Designing a minibinder against a rice ubiquitin ligase

The target is a RING-type E3 ubiquitin transferase from Oryza.

Target sequence: MGVARLDADDAYRDGGFGAVPATSEAIAGLREARLDDEAMIREEECAVCMEDFEAGDKLRAMPCSHCFHERCIFDWLRVSGICPLCRHRLPTEQS

Starting binder sequence: QSIFERVFRSPPSREEFEEYVREMVEEYGLPEEAVEEMRELLEQVKEESFEEQIERMKEFLREHPVINGLSERELRMDMLAMIVVAADVLQ

The two are predicted to dock like this:
């Protein structure tokens, strides 16, 4: 058994790490949410920026139900196609 | 390029991960003692729930406010990215 490839952890290559951006369609398709629709939102703050949700904020919900400010989760998913909170994976661009 | 972007573009080695901690402390104007505090915070990510890690991060930021006009949001995104990768890097 040779040590053939250690240039990256297998988790990165298998997408368990989320090194590939989510597709534009998956990002744009995230469910819209508003704080005023309180039945849909359990979090009190965005995990990306650590700032409280306020009335009027544009929010998005991941399929795993975690919510974030729209700008924050869009910025994140254009770099890493996984939920920052639970690593739920969206459809990703092939490199 | 931010640490957030670099970490996901190229998986860091353990040594690079520790260098990124120092870079964050230096870039955001944090005191040098914050290096060890941030390292300890990131090393607990495998043992704690997300809520516990978020509370540690809030505590850290409360104790070390960003002074030099850089966005605290940018620091939070860098730290969150480091938390996300820590389980794989620090094994």
């Amino acid at each position: 058994m040779g040590v053939a490839r250690l240039d990256a952890d297998d988790a990165y290559r298998d997408g368990g790490f989320g090194a590939v951006p989510a597709t534009s369609e998956a990002i744009a398709g995230l469910r819209e949410a508003r704080l005023d629709d309180e039945a849909m939102i359990r979090e009190e703050e965005c995990a990306v920026c650590m700032e409280d949700f306020e009335a009027g904020d544009k929010l998005r919900a991941m399929p795993c139900s975690h919510c974030f400010h729209e700008r924050c989760i869009f910025d994140w998913l254009r770099v890493s196609g996984i939920c920052p909170l639970c690593r739920h994976r969206l459809p990703t661009e092939q490199s | 390029q931010s640490i957030f972007e670099r970490v996901f573009r190229s998986p860091p080695s353990r040594e690079e991960f520790e260098e990124y901690v120092r870079e964050m402390v230096e870039e955001y104007g944090l005191p040098e003692e914050a290096v060890e505090e941030m390292r300890e915070l990131l090393e607990q990510v495998k043992e704690e729930s997300f809520e516990e890690q978020i509370e540690r991060m809030k505590e850290f930021l409360r104790e070390h406010p960003v002074i030099n006009g850089l966005s605290e949001r940018e620091l939070r995104m860098d730290m969150l990215a480091m938390i996300v990768v820590a389980a794989d890097v620090l094994q």

All structures and binding effects here are computed predictions, not experimental findings.

1. Q: Is the R76F variant of the binder likely to gain or lose affinity for the target? A: Likely to lose a great deal. In helix 5, the binder's Arg76 lies against target Cys49 and Met50 and hydrogen-bonds to the Cys49 backbone. A phenyl ring cannot make that bond, which may explain the loss, though the variant cannot be placed reliably on the target. The starting design remains the reference, the best so far, on which each new variant is built.

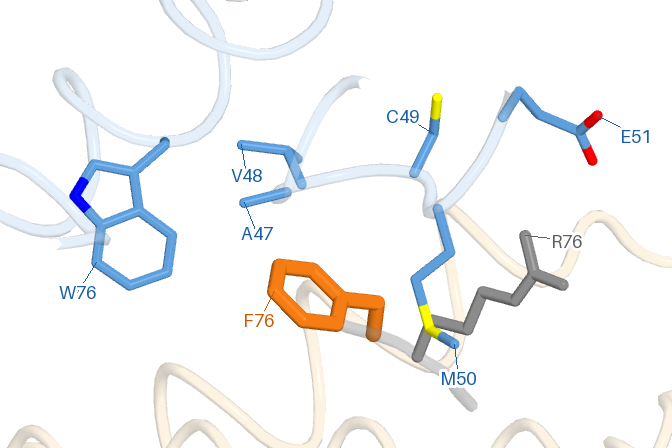
R76F beside target Val48, Cys49, Met50 and Glu51, with the old side chain gray, the new one orange and target residues blue. The close-ups each come from a single predicted structure, whose polar contacts are dashed; only those that persist from model to model count as bonds in the text.

2. Q: For E51K, in which direction does binding move, if at all? A: Upward: predicted binding improves. Neither side chain at this helix 4 position keeps contact with the target. Elsewhere, binder Phe8 gains target Ala19 and binder Leu80 gains target Pro84. Lysine may suit the target's acidic residues better at a distance, but no direct contact explains the gain. E51K enters the reference.

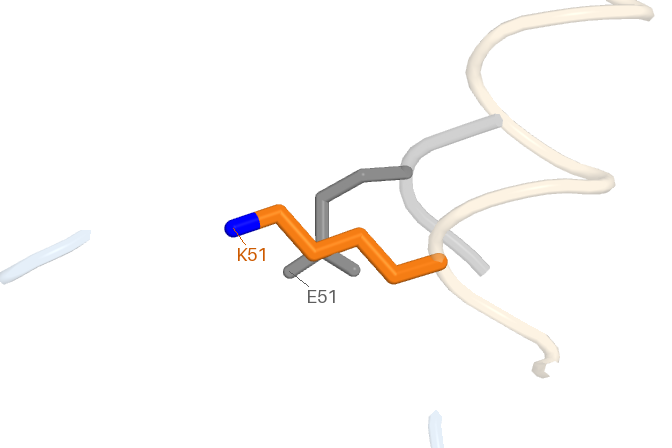
E51K, with no target residue near enough to draw.

3. Q: What is your verdict on F4P: a help, a hindrance or neither? A: A predicted hindrance. Binder Phe4, in helix 1, rests on target Trp76 and Val79. Proline holds neither, the binder shifts, and its Phe8 also loses those partners. Proline may disturb the start of the helix. The swap is dropped.

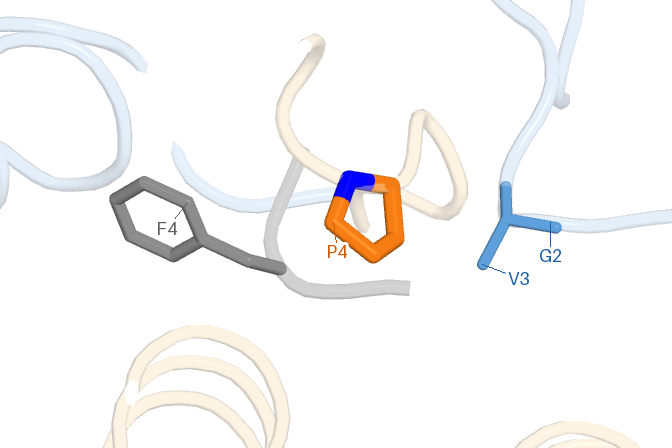
F4P near target Gly2 and Val3, with the old binder overlaid on the new pose.

4. Q: Does F50N improve binding, or is it a liability? A: It greatly improves predicted binding. Binder Phe50, in helix 4, leans on target Leu85, Cys86 and Arg87. Asn50 stays against Leu85, forms a backbone-to-backbone hydrogen bond with it, and also bonds to target Arg87 and the Pro84 backbone. This target loop seems to suit a compact polar partner better than a bulky ring. F50N is carried forward.

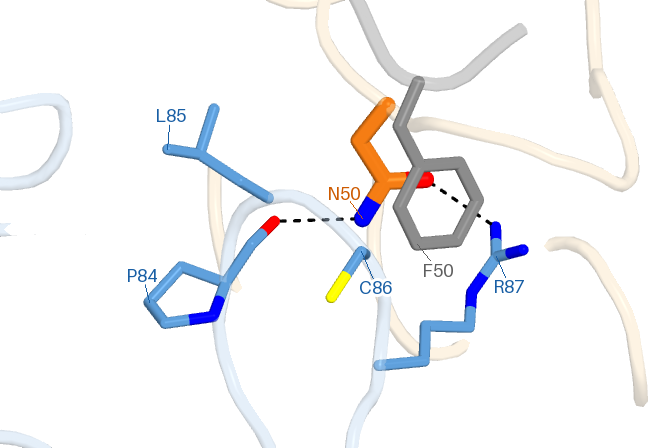
F50N beside target Pro84, Leu85, Cys86 and Arg87.

5. Q: Is a variant combining F8I, K58R and V84A likely to gain or lose affinity? A: Likely to lose heavily. In the reference, binder Phe8 and Val84 both touch target Trp76, while binder Lys58 forms a salt bridge with target Glu45. Smaller side chains may leave the tryptophan poorly covered, but no dependable complex emerges and no single swap can be blamed. All three are discarded.

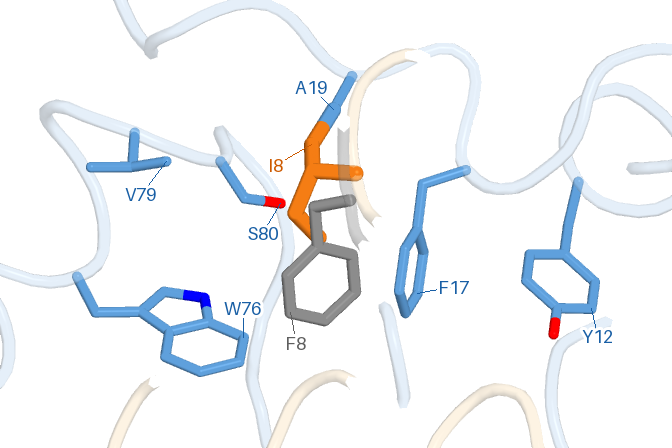
F8I among target residues including Phe17, Trp76, Val79 and Ser80.

6. Q: Which way, if any, does Q53F move binding? A: No clear change is predicted. Binder Gln53, in helix 4, has no lasting target partner, and phenylalanine only grazes target Leu85. A salt bridge forms between binder Asp88 and target Arg87, while hydrogen bonds to the same target loop disappear, so the effects may cancel. The reference stands.

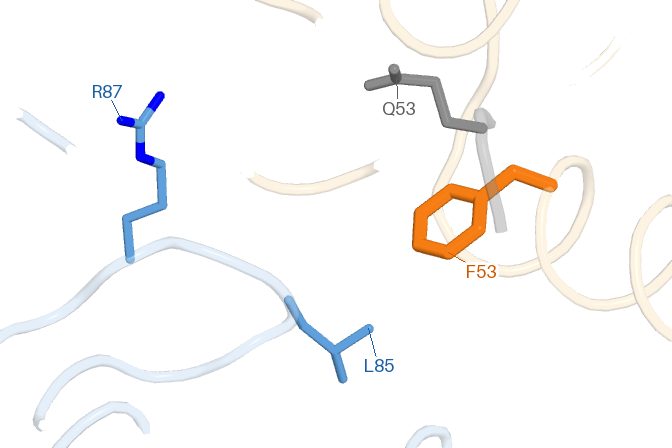
Q53F near target Leu85 and Arg87.

7. Q: Is R76K a help, a hindrance or neither? A: A predicted help. Binder Lys76 preserves arginine's contacts with target Cys49 and Met50, including the backbone hydrogen bond, and adds a salt bridge to target Glu51. The shorter side chain may position its charge better, although contacts also rearrange around target Leu85 and Arg87. R76K joins the reference.

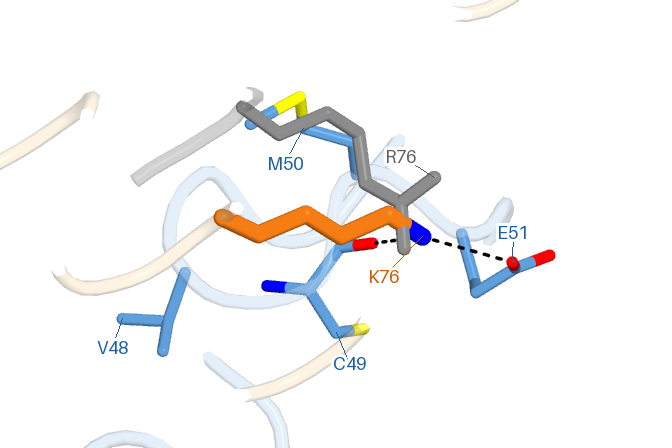
R76K with target Val48, Cys49, Met50 and Glu51.

8. Q: Do S10K, M57K and A81R together improve binding, or are they a liability? A: They are a severe predicted liability. Binder Ser10 has no stable target contact, but binder Met57 meets target Met50, and binder Ala81 sits against target Trp76. Long, charged side chains plausibly fit these nonpolar sites badly. The variant's placement is uncertain, however, and the swaps are not tested separately. None is kept.

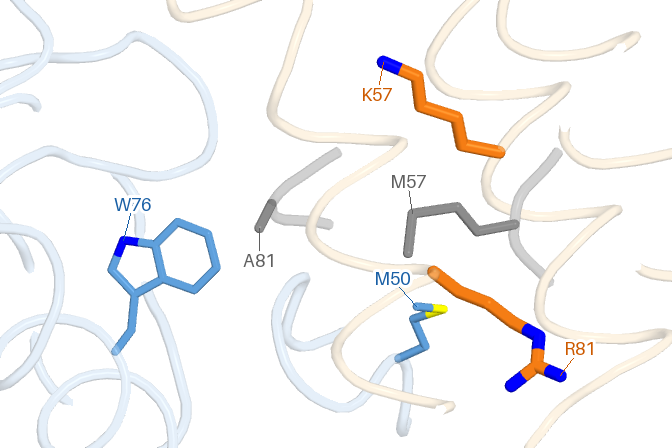
M57K and A81R beside target Met50 and Trp76, with the variant overlaid on the earlier pose.

9. Q: In which direction do F8Y, N50S and L61M together take binding? A: Sharply downward, by prediction. Binder Tyr8 makes broader contact than phenylalanine, including backbone hydrogen bonds with target Gly18 and Ala19, and binder Ser50 retains the bond to target Leu85. However, binder Met61 only brushes target Met50, where leucine sits firmly, and binder Lys76 loses its salt bridge. The cause is unresolved, but extra contacts at one site do not ensure a better design. The reference is unchanged.

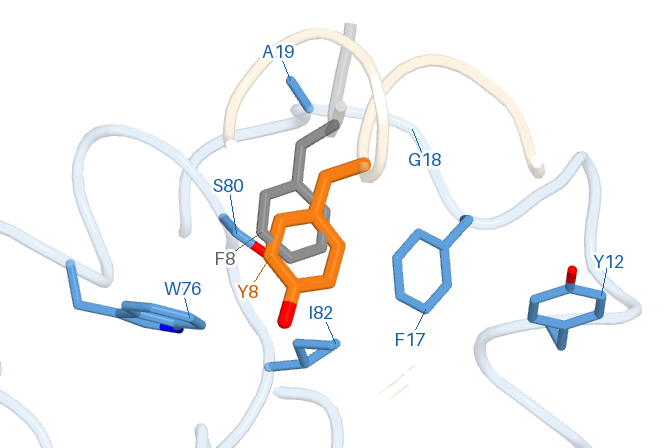
F8Y among target residues including Gly18, Ala19, Trp76 and Ile82.

10. Q: Is K76Y likely to gain or lose affinity? A: Likely to lose by a wide margin. Binder Tyr76 gives up the salt bridge to target Glu51 and hydrogen-bonds to the backbone of target Ala47 instead of Cys49, and the binder changes position. Together with R76F, this suggests that a ring is a poor substitute for a flexible, positive side chain here. Lysine stays.

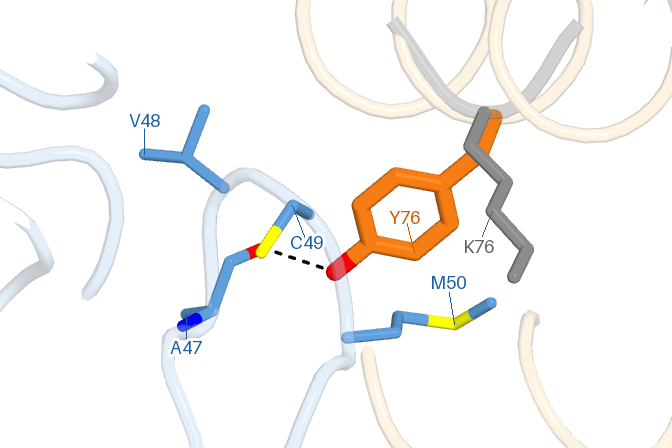
K76Y near target Ala47, Val48, Cys49 and Met50, with the old binder overlaid on the new pose.

11. Q: Would you call E55F a help, a hindrance or neither? A: Neither, really, in the prediction. Binder Glu55, in helix 4, lies close to the similarly negative Glu45 of the target. Phenylalanine removes that pairing but finds no lasting contact, so the repulsion may cost little. The swap is not adopted.

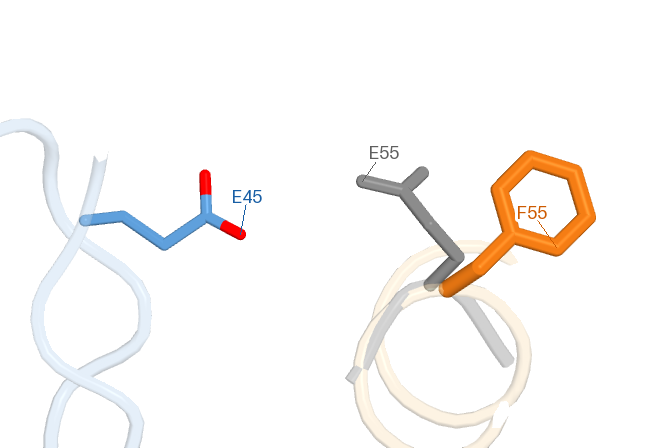
E55F near target Glu45.

12. Q: Does P12F improve binding, or is it a liability? A: It is a predicted liability. Binder Pro12 sits in a loop without a regular target partner. Phenylalanine just skims target Tyr12, while binder Ile54 loses touch with target Glu45. Proline's rigidity may help shape the loop, though the contacts explain little. The reference keeps proline.

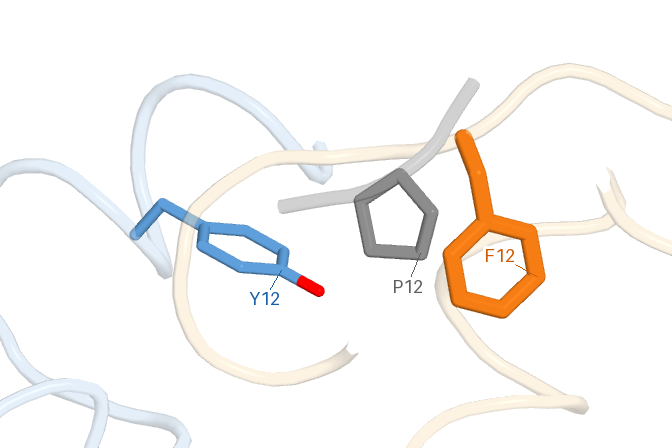
The binder's P12F swap beside target Tyr12.

13. Q: Should L80Q be expected to gain or lose affinity? A: It is expected to lose affinity. Binder Leu80, in helix 5, nestles among target Val48, Trp76 and Pro84. Glutamine keeps Trp76 and hydrogen-bonds to the Pro84 backbone but loses Val48, and binder Lys58 and Leu61 part from target Met50. The new bond apparently cannot repay the lost nonpolar fit. Leucine is retained.

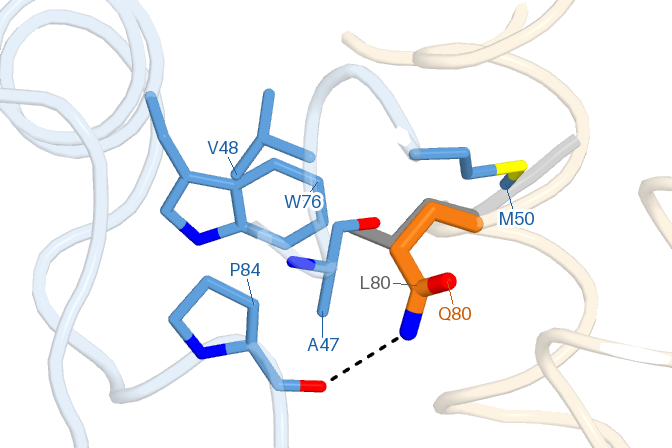
L80Q among target residues including Val48, Trp76 and Pro84.

14. Q: For F4Y, what is the direction of any change in binding? A: Downward: modelled binding deteriorates greatly. Binder Tyr4 keeps target Val79 but loses Trp76, and binder Met77 separates from target Val48 and Asp75. The added hydroxyl may be hard to accommodate, unsettling neighboring contacts. The swap is set aside.

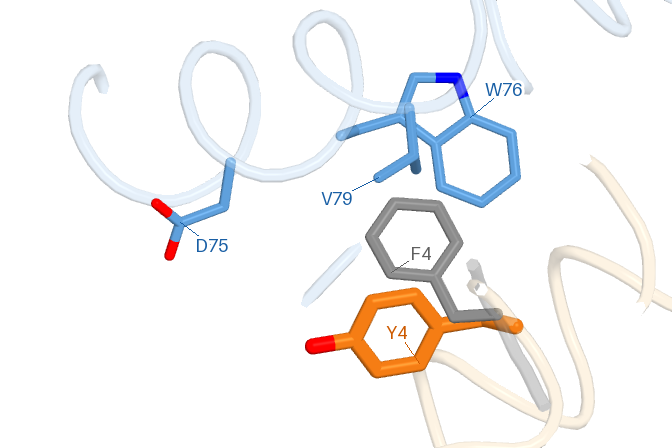
F4Y beside target Asp75, Trp76 and Val79.

15. Q: What is your verdict on I54L: help, hindrance or neither? A: Neither; predicted binding holds. Binder Ile54, in helix 4, touches target Glu45 and Ala47. Leucine keeps both and also reaches target Met50 without evident benefit, suggesting that either branched nonpolar side chain serves. Isoleucine remains in the reference.

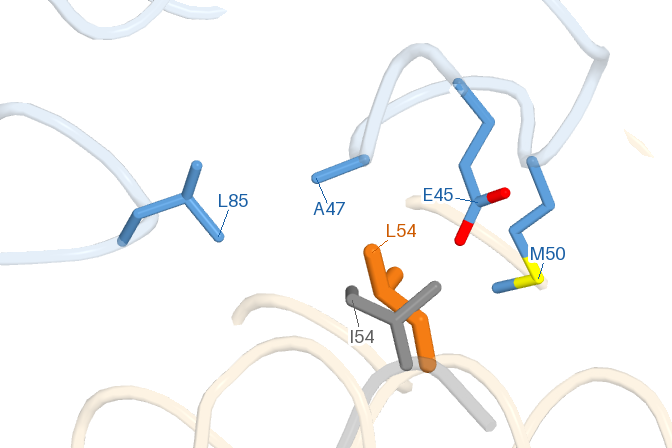
I54L with target Glu45, Ala47, Met50 and Leu85.

16. Q: Is L61W an improvement or a liability? A: A liability for computed binding. Binder Leu61, in helix 4, rests against target Met50, whereas tryptophan finds no settled contact. Binder Ile54 picks up that methionine, but apparently does not compensate. The large ring may not fit where leucine does. The swap is dropped.

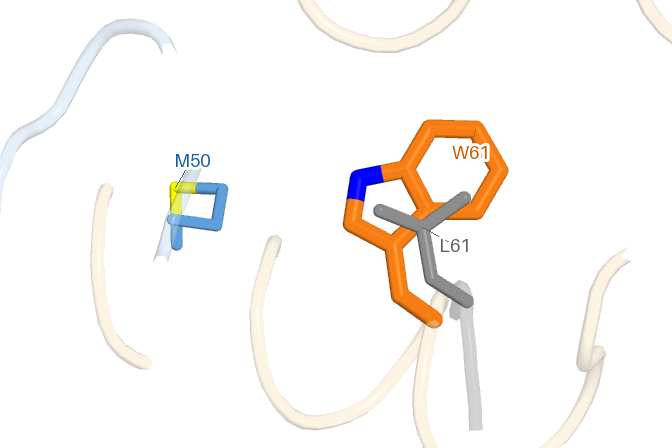
L61W near target Met50.

17. Q: Is the variant with F8Y, D88P and Q91M likely to gain or lose affinity? A: A large loss is likely. Binder Tyr8 keeps target Trp76 and Ser80 and adds Ile82, while binder position 91 has no persistent partner before or after. Binder Pro88 loses aspartate's salt bridge to target Arg87 and its contact with Phe17, and binder Ala81 and Val84 leave target Trp76. Proline may distort helix 5, but its effect cannot be separated from the others. None is carried forward.

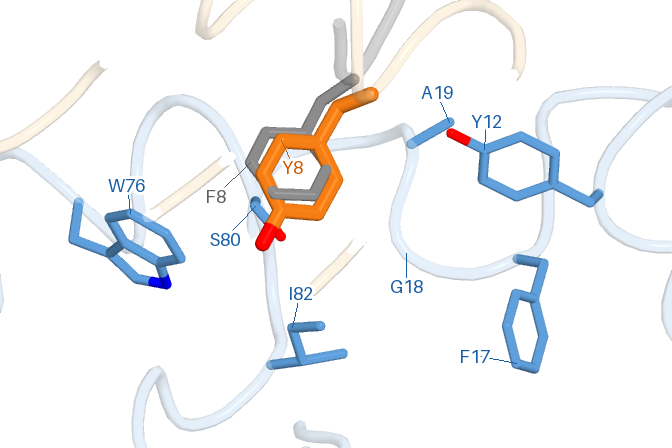
F8Y with target residues including Phe17, Trp76, Ser80 and Ile82.

18. Q: Which way does binding move with F4A, P11Q and E48L together? A: Upward: modelled binding improves. Binder Ala4 gives up target Trp76 and only brushes Val79. In the binder's loops, Gln11 trades proline's contact with target Tyr12 for light touches on Gly16 and Ala19, and Leu48, like glutamate, has no consistent partner. Binder Phe8 gains target Gly18 and Val79, perhaps settling into a better fit, but no single swap can take the credit. All three enter the reference.

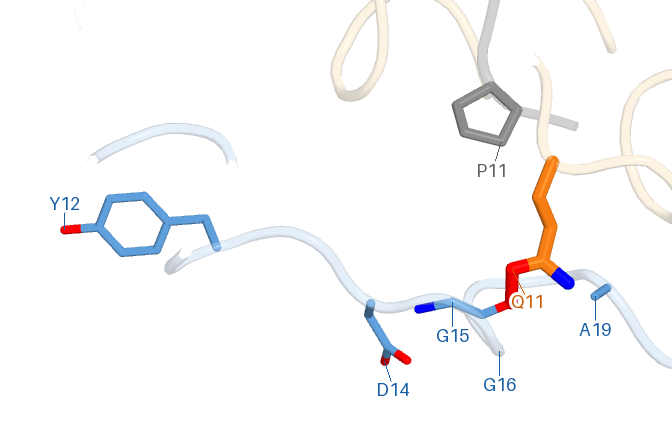
P11Q near target residues including Tyr12, Gly16 and Ala19.

19. Q: Is K76E a help, a hindrance or neither for binding? A: A predicted hindrance. Binder Glu76 still lies along target Cys49 and Met50, but loses the hydrogen bond to the Cys49 backbone and the salt bridge to target Glu51. A carboxylate can replace neither, which probably accounts for the decline. The reference keeps lysine.

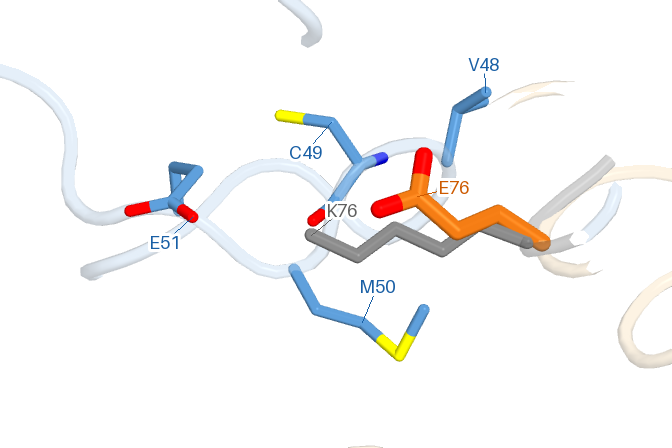
K76E beside target Val48, Cys49, Met50 and Glu51.

The best design overall is variant 18, carrying F4A, P11Q, E48L, F50N, E51K and R76K. It is predicted to bind far better than the starting design, and its interface is modelled with confidence.

Final binder sequence: QSIAERVFRSQPSREEFEEYVREMVEEYGLPEEAVEEMRELLEQVKELSNKEQIERMKEFLREHPVINGLSERELKMDMLAMIVVAADVLQ

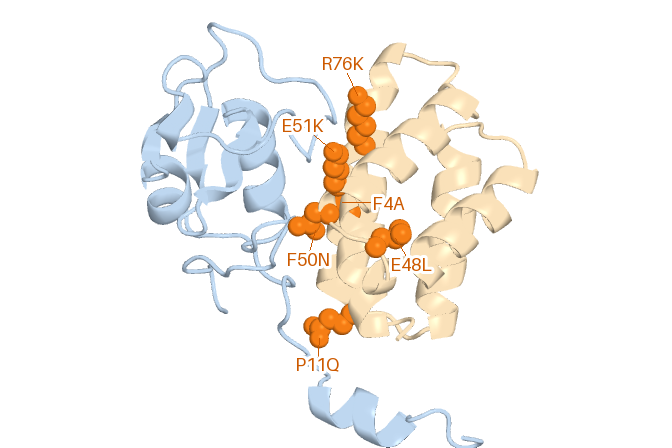
The whole final complex, with the target pale blue, the binder pale orange and side chains that differ from the start as orange spheres.

The predictions favor a binder that covers the target's nonpolar patches with side chains of matching size. Binder Phe8, Met77, Leu80, Ala81 and Val84 surround target Trp76, while binder Met57 and Leu61 meet target Met50. Single swaps support leucine at binder positions 80 and 61; the evidence for Phe8, Met57, Ala81 and Val84 comes only from contacts and combined swaps.

Around those patches, the predictions favor well-placed polar groups. Binder position 50 does much better with asparagine than phenylalanine against the target's Leu85 loop. Binder position 76 prefers a flexible, positive hydrogen-bond donor, with lysine reaching both the target's Cys49 backbone and Glu51. Binder Lys58, Arg73 and Asp88 form salt bridges with target Glu45, Asp75 and Arg87, respectively, though none is tested alone. Lysine is also favored at binder position 51, despite lacking a direct partner.

In the binder, the predictions argue against aromatic or acidic residues at 76, glutamine at 80, tryptophan at 61, phenylalanine at 12, and proline or tyrosine at 4, where alanine is tolerated in combination. New charges at 57 and 81 and proline at 88 are suspect, with less certainty, and adding phenylalanine at 53 or 55 brings no predicted benefit.